A methionine sits amid the acidic side chains of a helix near the C terminus of ribonuclease Z from Flavobacteriia. This helix, with a neighbouring strand and loops, is the site addressed by a 64-residue, two-helix binder.

Target: MISEQHDNYTLLKDEKDDIQDFASFLSRIYDQFKGKNLIVDLLKYEEASLMDLISFLELSNKHRATKQSFVLVNTALSRDEIPDELLVVPTVHEATDVISMEDMERELGF

Starting binder: QDSLYDYIIKKLKKAIKRLKELMKTGGSPEEIRKVLKAIIVYLYFLKKLIEREIKREEEEKKKQ

Structure prediction before any mutation:
Amino acid sequence: MISEQHDNYTLLKDEKDDIQDFASFLSRIYDQFKGKNLIVDLLKYEEASLMDLISFLELSNKHRATKQSFVLVNTALSRDEIPDELLVVPTVHEATDVISMEDMERELGF
Amino acid sequence: QDSLYDYIIKKLKKAIKRLKELMKTGGSPEEIRKVLKAIIVYLYFLKKLIEREIKREEEEKKKQ
């Protein structure tokens, strides 16, 4: 796994080729990412299934409950197919915009 | 592709609904100001997304 630290987020990329193994691995080592906004870059998985993306849902819910952003980056599925609770955007740039917006929202107490 | 747009629109709708409730019930000026600031933030990011889409469409036309 590649981990890139930025001022207001950590970018995570998988070095292997199994998206659900990546979700399981991230869940096992999750504690080190508490308190950080997370972008999970899944762009290489161009044919990800709904079950593949849902494998991150529990971790997303857990992380967002601590008032931190959790954003997947992937283009395989349409919005209609993905649960509202799981935020999926097509580019890392859009993920950083989500994080900026949510940080500003949190600063307002919203 | 429109999930971020829909996400922001849902937040904007909730904020506008909250503003209407505060106006009806005589909410404090401090609460009203907080809601207005949130609306401004959501509009800012909505505008940013639209501007990026317009620019992307212009670049695609240049490749043709």

All structures and binding outcomes here are computed, and none has been tested by experiment. Each mutant is compared with the reference, the best design so far. Residues cited with numbers of 64 and above belong to the target, and the rest to the binder.

## Mutant 1: positions 35 and 37

Predicted affinity after V35I and K37E is essentially unchanged. These helix 2 positions still pack against the target's F110 and L108, respectively, although A15 and Y42 lose F110. Position 37 may contribute mainly through its aliphatic stem, which would explain why charge reversal is tolerated. The starting design remains the reference.

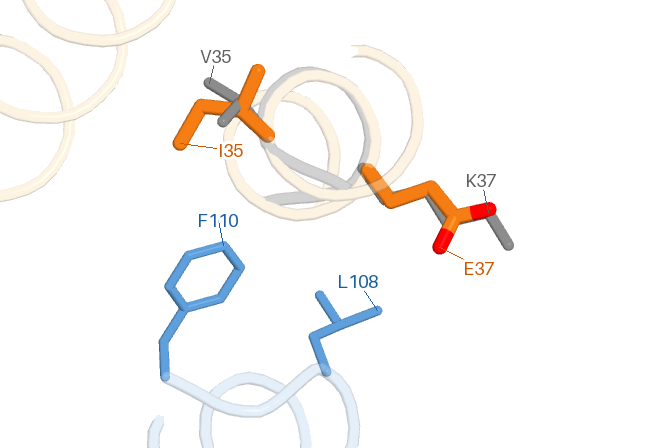
V35I and K37E beside L108 and F110, with old side chains gray, new ones orange and target residues blue. The close-ups each come from a single predicted structure, whose polar contacts are dashed; the text goes by what most predictions agree on, which may be fewer bonds.

## Mutant 2: positions 2 and 4

In the presence of D2N and L4D, modelled binding appears diminished. Position 2 gives up only a marginal contact with R79. On helix 1, L4 packs against E94 and V98, whereas aspartate meets V89 and brings a negative charge close to E94. Repulsion probably outweighs a new R52–E94 salt bridge, and the mutant is discarded.

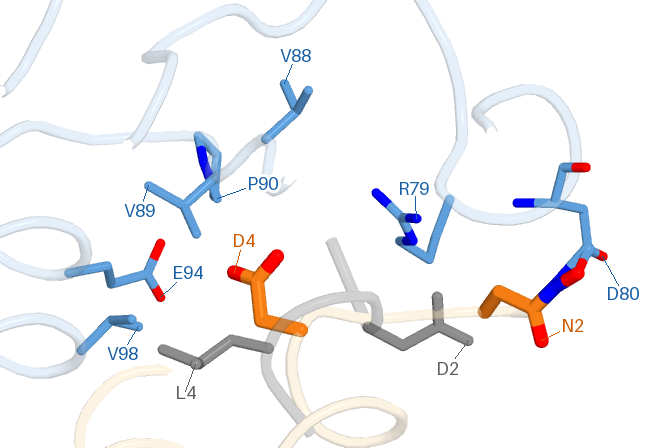
L4D and D2N near target R79, V89, E94 and V98.

## Mutant 3: positions 2, 4 and 52

D2G, L4V and R52Y together appear beneficial to predicted binding. G2 makes no lasting contact, while V4 exchanges V98 for V89 and stays against E94. On helix 2, Y52 keeps the packing on H93 but forfeits arginine's hydrogen bond to it and salt bridge to D97. Y7 gains V98, and L49 gains E94 and D97, so broader packing may compensate. All three replacements enter the reference.

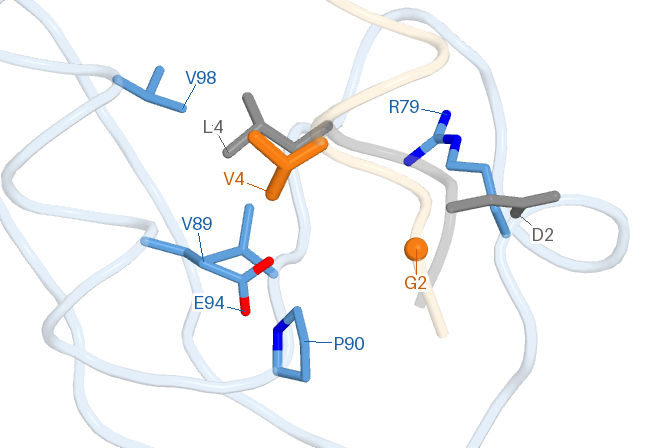
L4V and D2G with target R79, V89, E94 and V98.

## Mutant 4: positions 34 and 42

Binding is computed for K34R and Y42H, which hurt it severely. On helix 2, H42 preserves tyrosine's contacts with M101 and E105, including the hydrogen bond, but no longer reaches F110. Position 34 and A15 also loosen or lose their hold on F110. Poorer coverage of this hydrophobic patch is a plausible cause, and neither replacement is kept.

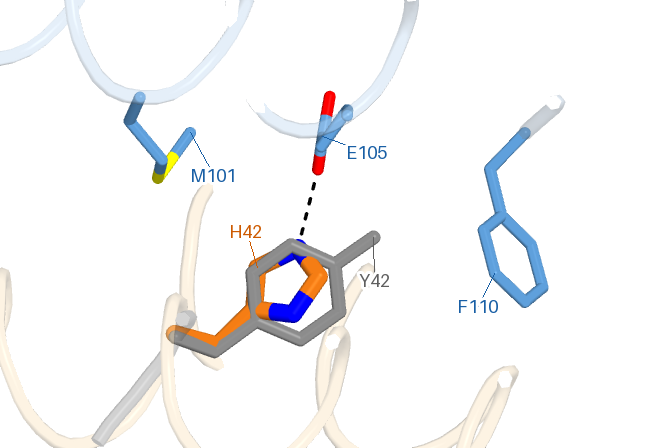
Y42H facing target M101, E105 and F110.

## Mutant 5: positions 24 and 34

Swapping in K24E and K34R is expected to leave an equally good binder, so the reference stands. Position 24, on helix 1, stays clear of the target. R34 only grazes L108, G109 and F110, where lysine packs on F110, and Y42 loses F110. This tolerance points to Y42H as the main liability in mutant 4.

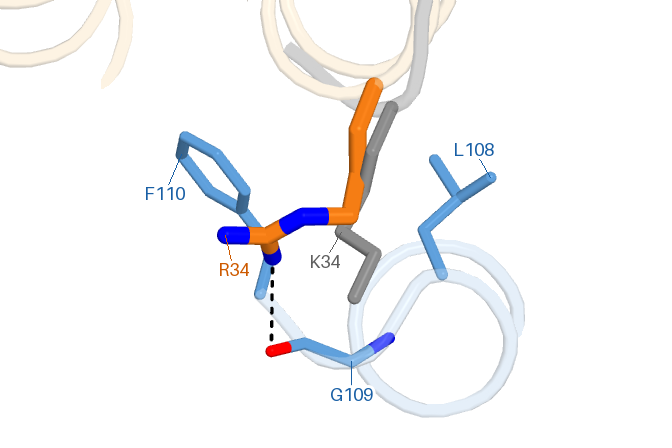
K34R beside target L108, G109 and F110.

## Mutant 6: positions 37, 45 and 52

Predicted affinity after K37P, F45Y and Y52R is reduced. P37 still touches L108, and Y45 retains phenylalanine's partners D97, S100, M101 and M104. R52 recovers its polar bonds, but L49 loses its packing and K11 no longer packs on E105. Proline may also strain helix 2. The causes cannot be separated, and the set is dropped.

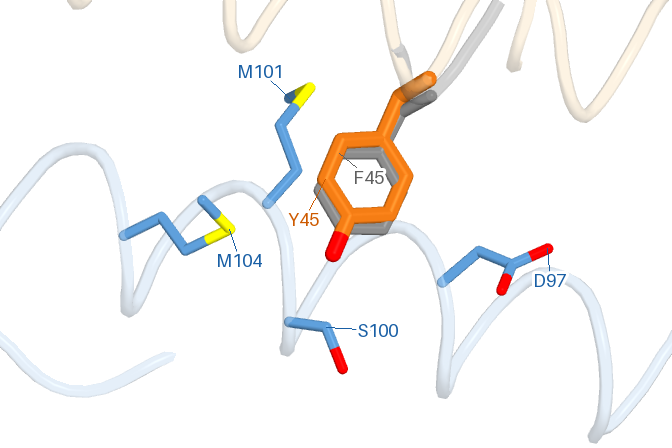
F45Y against target D97, S100, M101 and M104.

## Mutant 7: positions 8 and 52

With I8V and Y52T, modelled binding appears greatly diminished. V8, on helix 1, still meets M101, but the short threonine scarcely reaches H93. Y7 loses V98, and L49 loses E94 and D97. Shrinking both side chains probably loosens the interface, and the reference is retained.

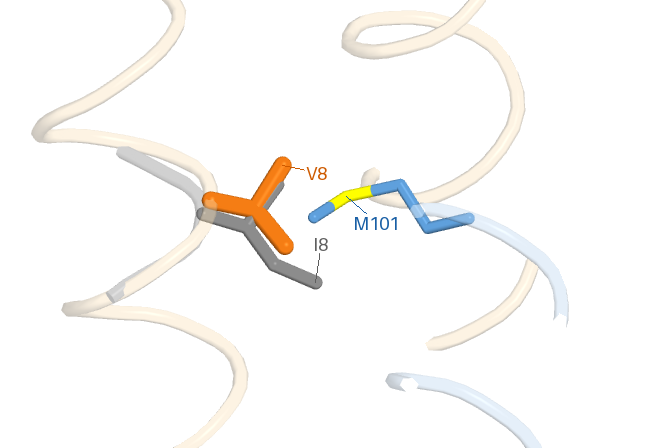
I8V next to target M101.

## Mutant 8: positions 7 and 15

Y7F and A15S, both on helix 1, appear highly detrimental to predicted binding. F7 still packs on L87, V98 and M101, but lacks the hydroxyl that bonds to R64 and E102. The more polar S15 leaves F110, as does Y42. Either loss could matter, and both replacements are rejected.

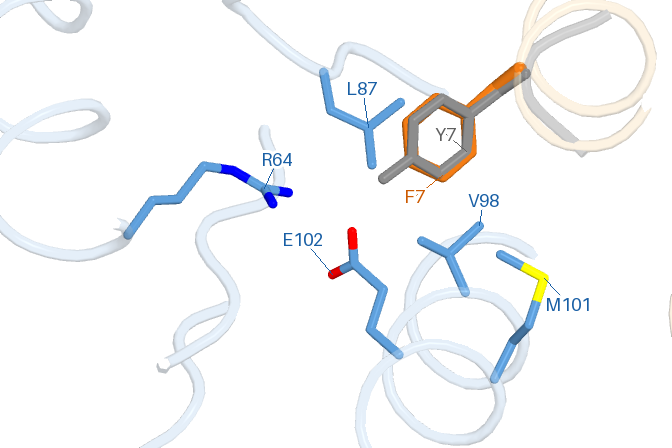
Y7F among target R64, L87, V98, M101 and E102.

## Mutant 9: positions 1 and 8

Binding is computed for Q1S and I8V, which weaken it. At the N terminus, serine loses glutamine's hydrogen bond to the L77 backbone. V8 keeps M101, but L49 again loses its contacts. Both I8V mutants fare poorly, although neither isolates that replacement. The reference stays.

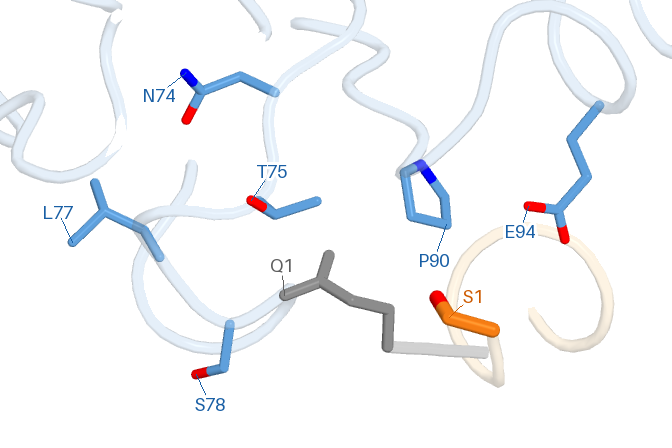
Q1S near target L77, P90 and E94.

## Mutant 10: positions 3 and 52

Swapping in S3Y and Y52Q is expected to give a weaker binder, and neither is adopted. Early in helix 1, Y3 extends its packing from R79 to L87, V88 and V89, but sacrifices serine's hydrogen bond to the V88 backbone. Q52 only brushes H93 and D97, and L49 disengages. The added bulk seems not to offset these losses.

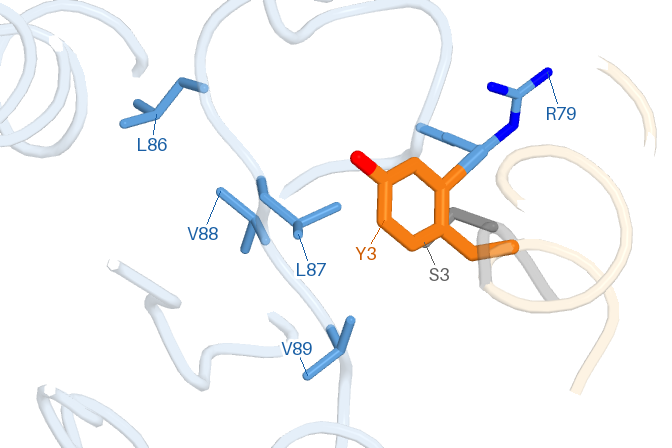
S3Y alongside target R79, L87, V88 and V89.

## Mutant 11: positions 3 and 45

Predicted affinity after S3G and F45E is sharply reduced. Glutamate abandons the ring's packing on S100, M101 and M104 and lies near the like charges of E94 and D97. The binder shifts, with G3 bonding through its backbone to D84 in place of serine's contacts with R79 and V88. Lost packing and repulsion are the likely causes, and the mutant is discarded.

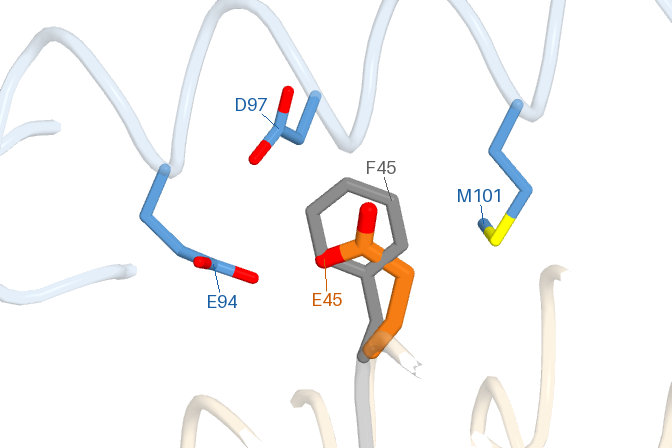
F45E near target E94, D97 and M101, with the old binder overlaid on the new pose.

## Mutant 12: positions 34 and 38

In the presence of K34R and A38L, modelled binding appears enhanced. On helix 2, alanine touches only F110, whereas leucine also reaches E105 and L108. R34 now packs on L108 and F110 and hydrogen bonds to the L108 backbone. These gains seem to outweigh the lost Y7–R64 bond and the F110 contacts of A15 and Y42. Since K34R brings no gain in mutant 5, leucine probably drives or enables the improvement. Both join the reference.

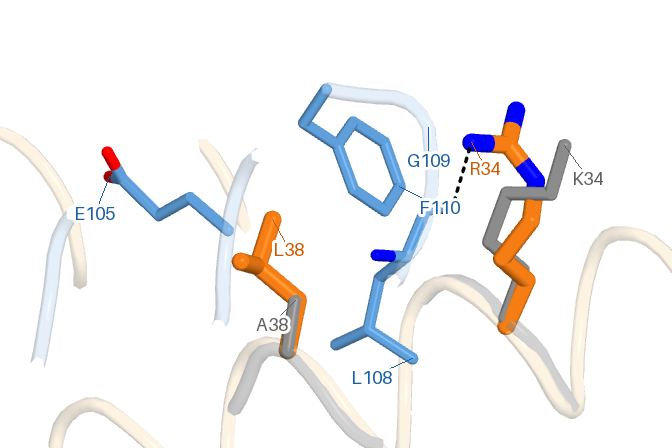
K34R and A38L around target E105, L108, G109 and F110.

## Mutant 13: positions 10 and 17

K10R and K17R, on helix 1, appear inconsequential for predicted binding and are not kept. R10 loses lysine's salt bridge to D84, and position 17 remains out of contact. The bridge seems to contribute little, as is common for exposed ion pairs.

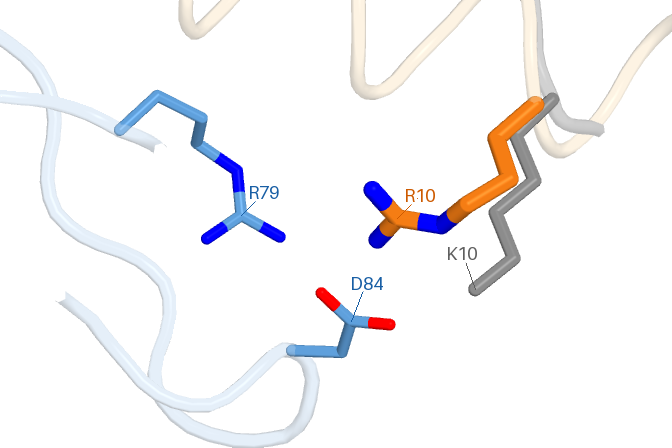
K10R near target R79 and D84.

## Mutant 14: positions 10 and 63

Binding is computed for K10R and K63R, which neither help nor hurt appreciably. R10 merely skims D84, while D6 gains a salt bridge to R79, perhaps in compensation. Position 63, at the end of helix 2, has no target partner. The reference is unchanged.

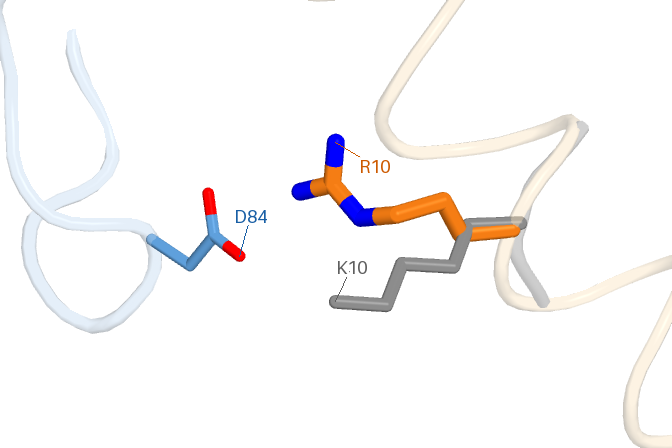
K10R beside target D84.

## Mutant 15: positions 1 and 3

Swapping in Q1S and S3A is expected to give a stronger binder. Where glutamine now only grazes P90, S1 packs against it and bonds to E94 through both side chain and backbone. A3 keeps R79, V4 gains V98, Y7 regains its bond to R64, and Y52 bonds to T91. S1 makes no steady contact in mutant 9, so its value probably depends on its surroundings. This mutant becomes the reference.

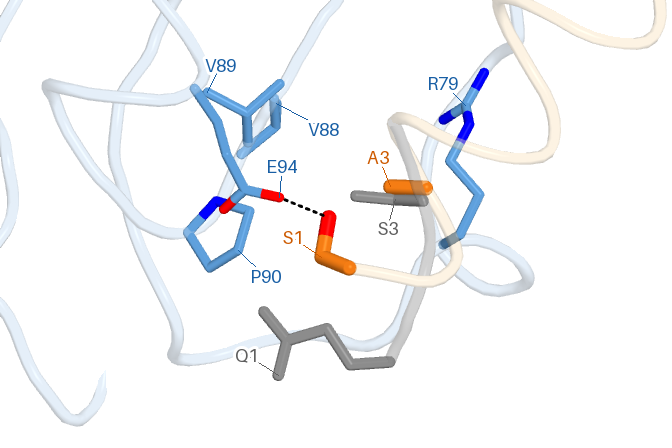
S3A and Q1S with target R79, P90 and E94.

## Mutant 16: positions 10 and 36

Predicted affinity after K10R and L36A is about the same. K10 has only a faint contact with D84 in this reference, and arginine approaches the positive R79 without evident cost. Position 36, on helix 2, stays off the interface. Neither replacement is carried forward.

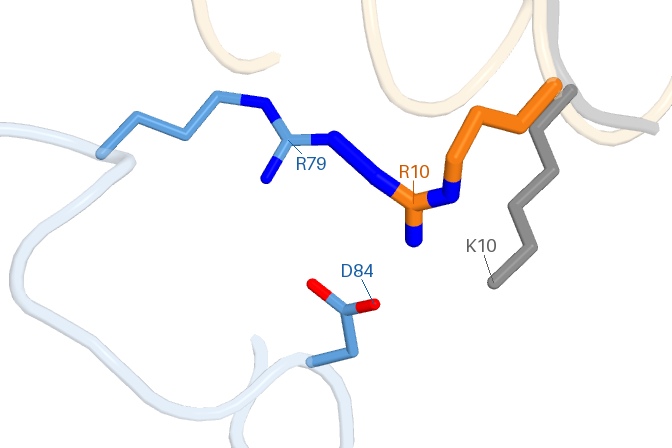
K10R in relation to target R79 and D84.

## Mutant 17: positions 34 and 45

With R34L and F45E, modelled binding appears greatly diminished. L34 keeps F110 but loses L108 and cannot form arginine's hydrogen bond. E45 packs only on M101 and again sits near D97, while Y52 loses its bond to T91. As in mutant 11, an acid seems ill suited to position 45. The reference holds.

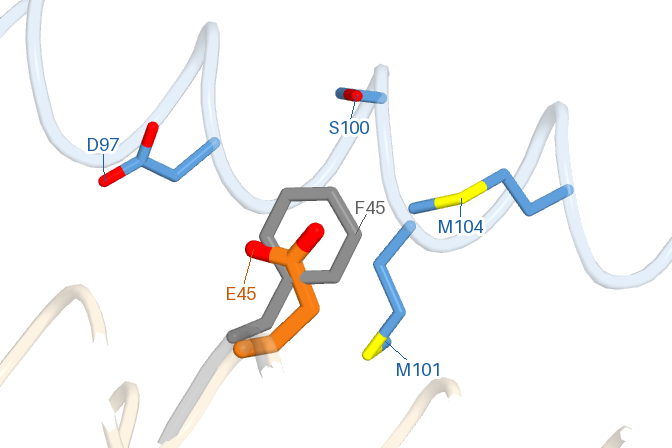
F45E facing target D97, S100, M101 and M104.

## Mutant 18: positions 38 and 41

L38K and V41F appear highly detrimental to predicted binding and are rejected. K38 retains only F110. On the same helix, F41 spreads beyond valine's partner M104 to M101, E105, L108 and F110. At the other end of the site, S1 loses P90, V4 loses V89 and Y7 loses its bond to R64, suggesting that the bulky ring may disturb the binder's seating.

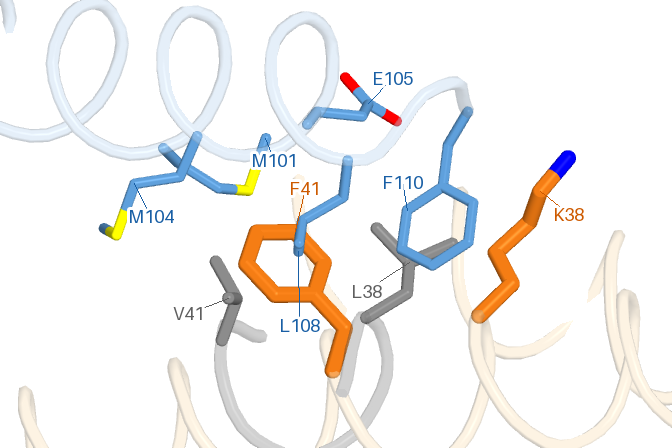
V41F and L38K against target M101, M104, E105, L108 and F110.

## What the target asks of a binder

The best design is mutant 15, which carries Q1S, D2G, S3A, L4V, K34R, A38L and R52Y. Its interface is confidently modelled, and its predicted binding far exceeds that of the starting design.

Final binder: SGAVYDYIIKKLKKAIKRLKELMKTGGSPEEIRRVLKLIIVYLYFLKKLIEYEIKREEEEKKKQ

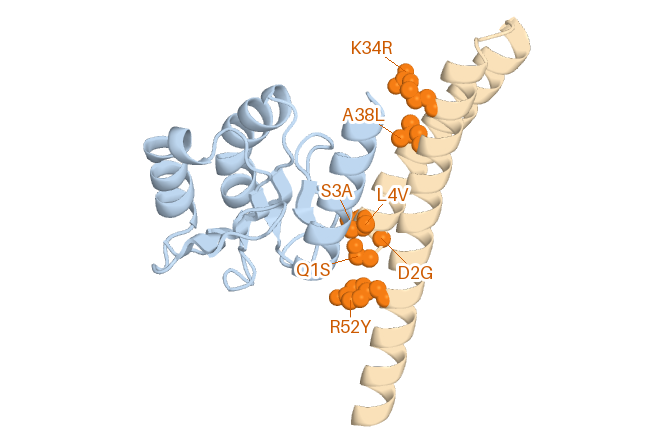
The final complex, with the target pale blue, the binder pale orange and side chains that differ from the start as orange spheres.

The predictions favor hydrophobic cover over the target's M101 and M104, supplied by Y7, I8, V41, Y42 and F45. Tyrosine suits positions 7 and 42, where it also hydrogen bonds to R64, E102 or E105. At L108 and F110, the favored pairing is leucine at 38 with arginine at 34. Toward P90, H93 and E94, the models prefer serine at 1, alanine at 3, valine at 4 and tyrosine at 52. Salt bridges from K11 to E105 and from K48 to D97 flank the packing.

Acids at 4 or 45, close to E94 and D97, are the clearest things to avoid. Smaller side chains at 8, 42 or 52, loss of the Y7 hydroxyl, proline in helix 2, and lysine at 38 with phenylalanine at 41 are also disfavored, although each is seen only in combination. Positions 10, 17, 24, 36 and 63 tolerate the replacements tried, with little predicted effect on binding.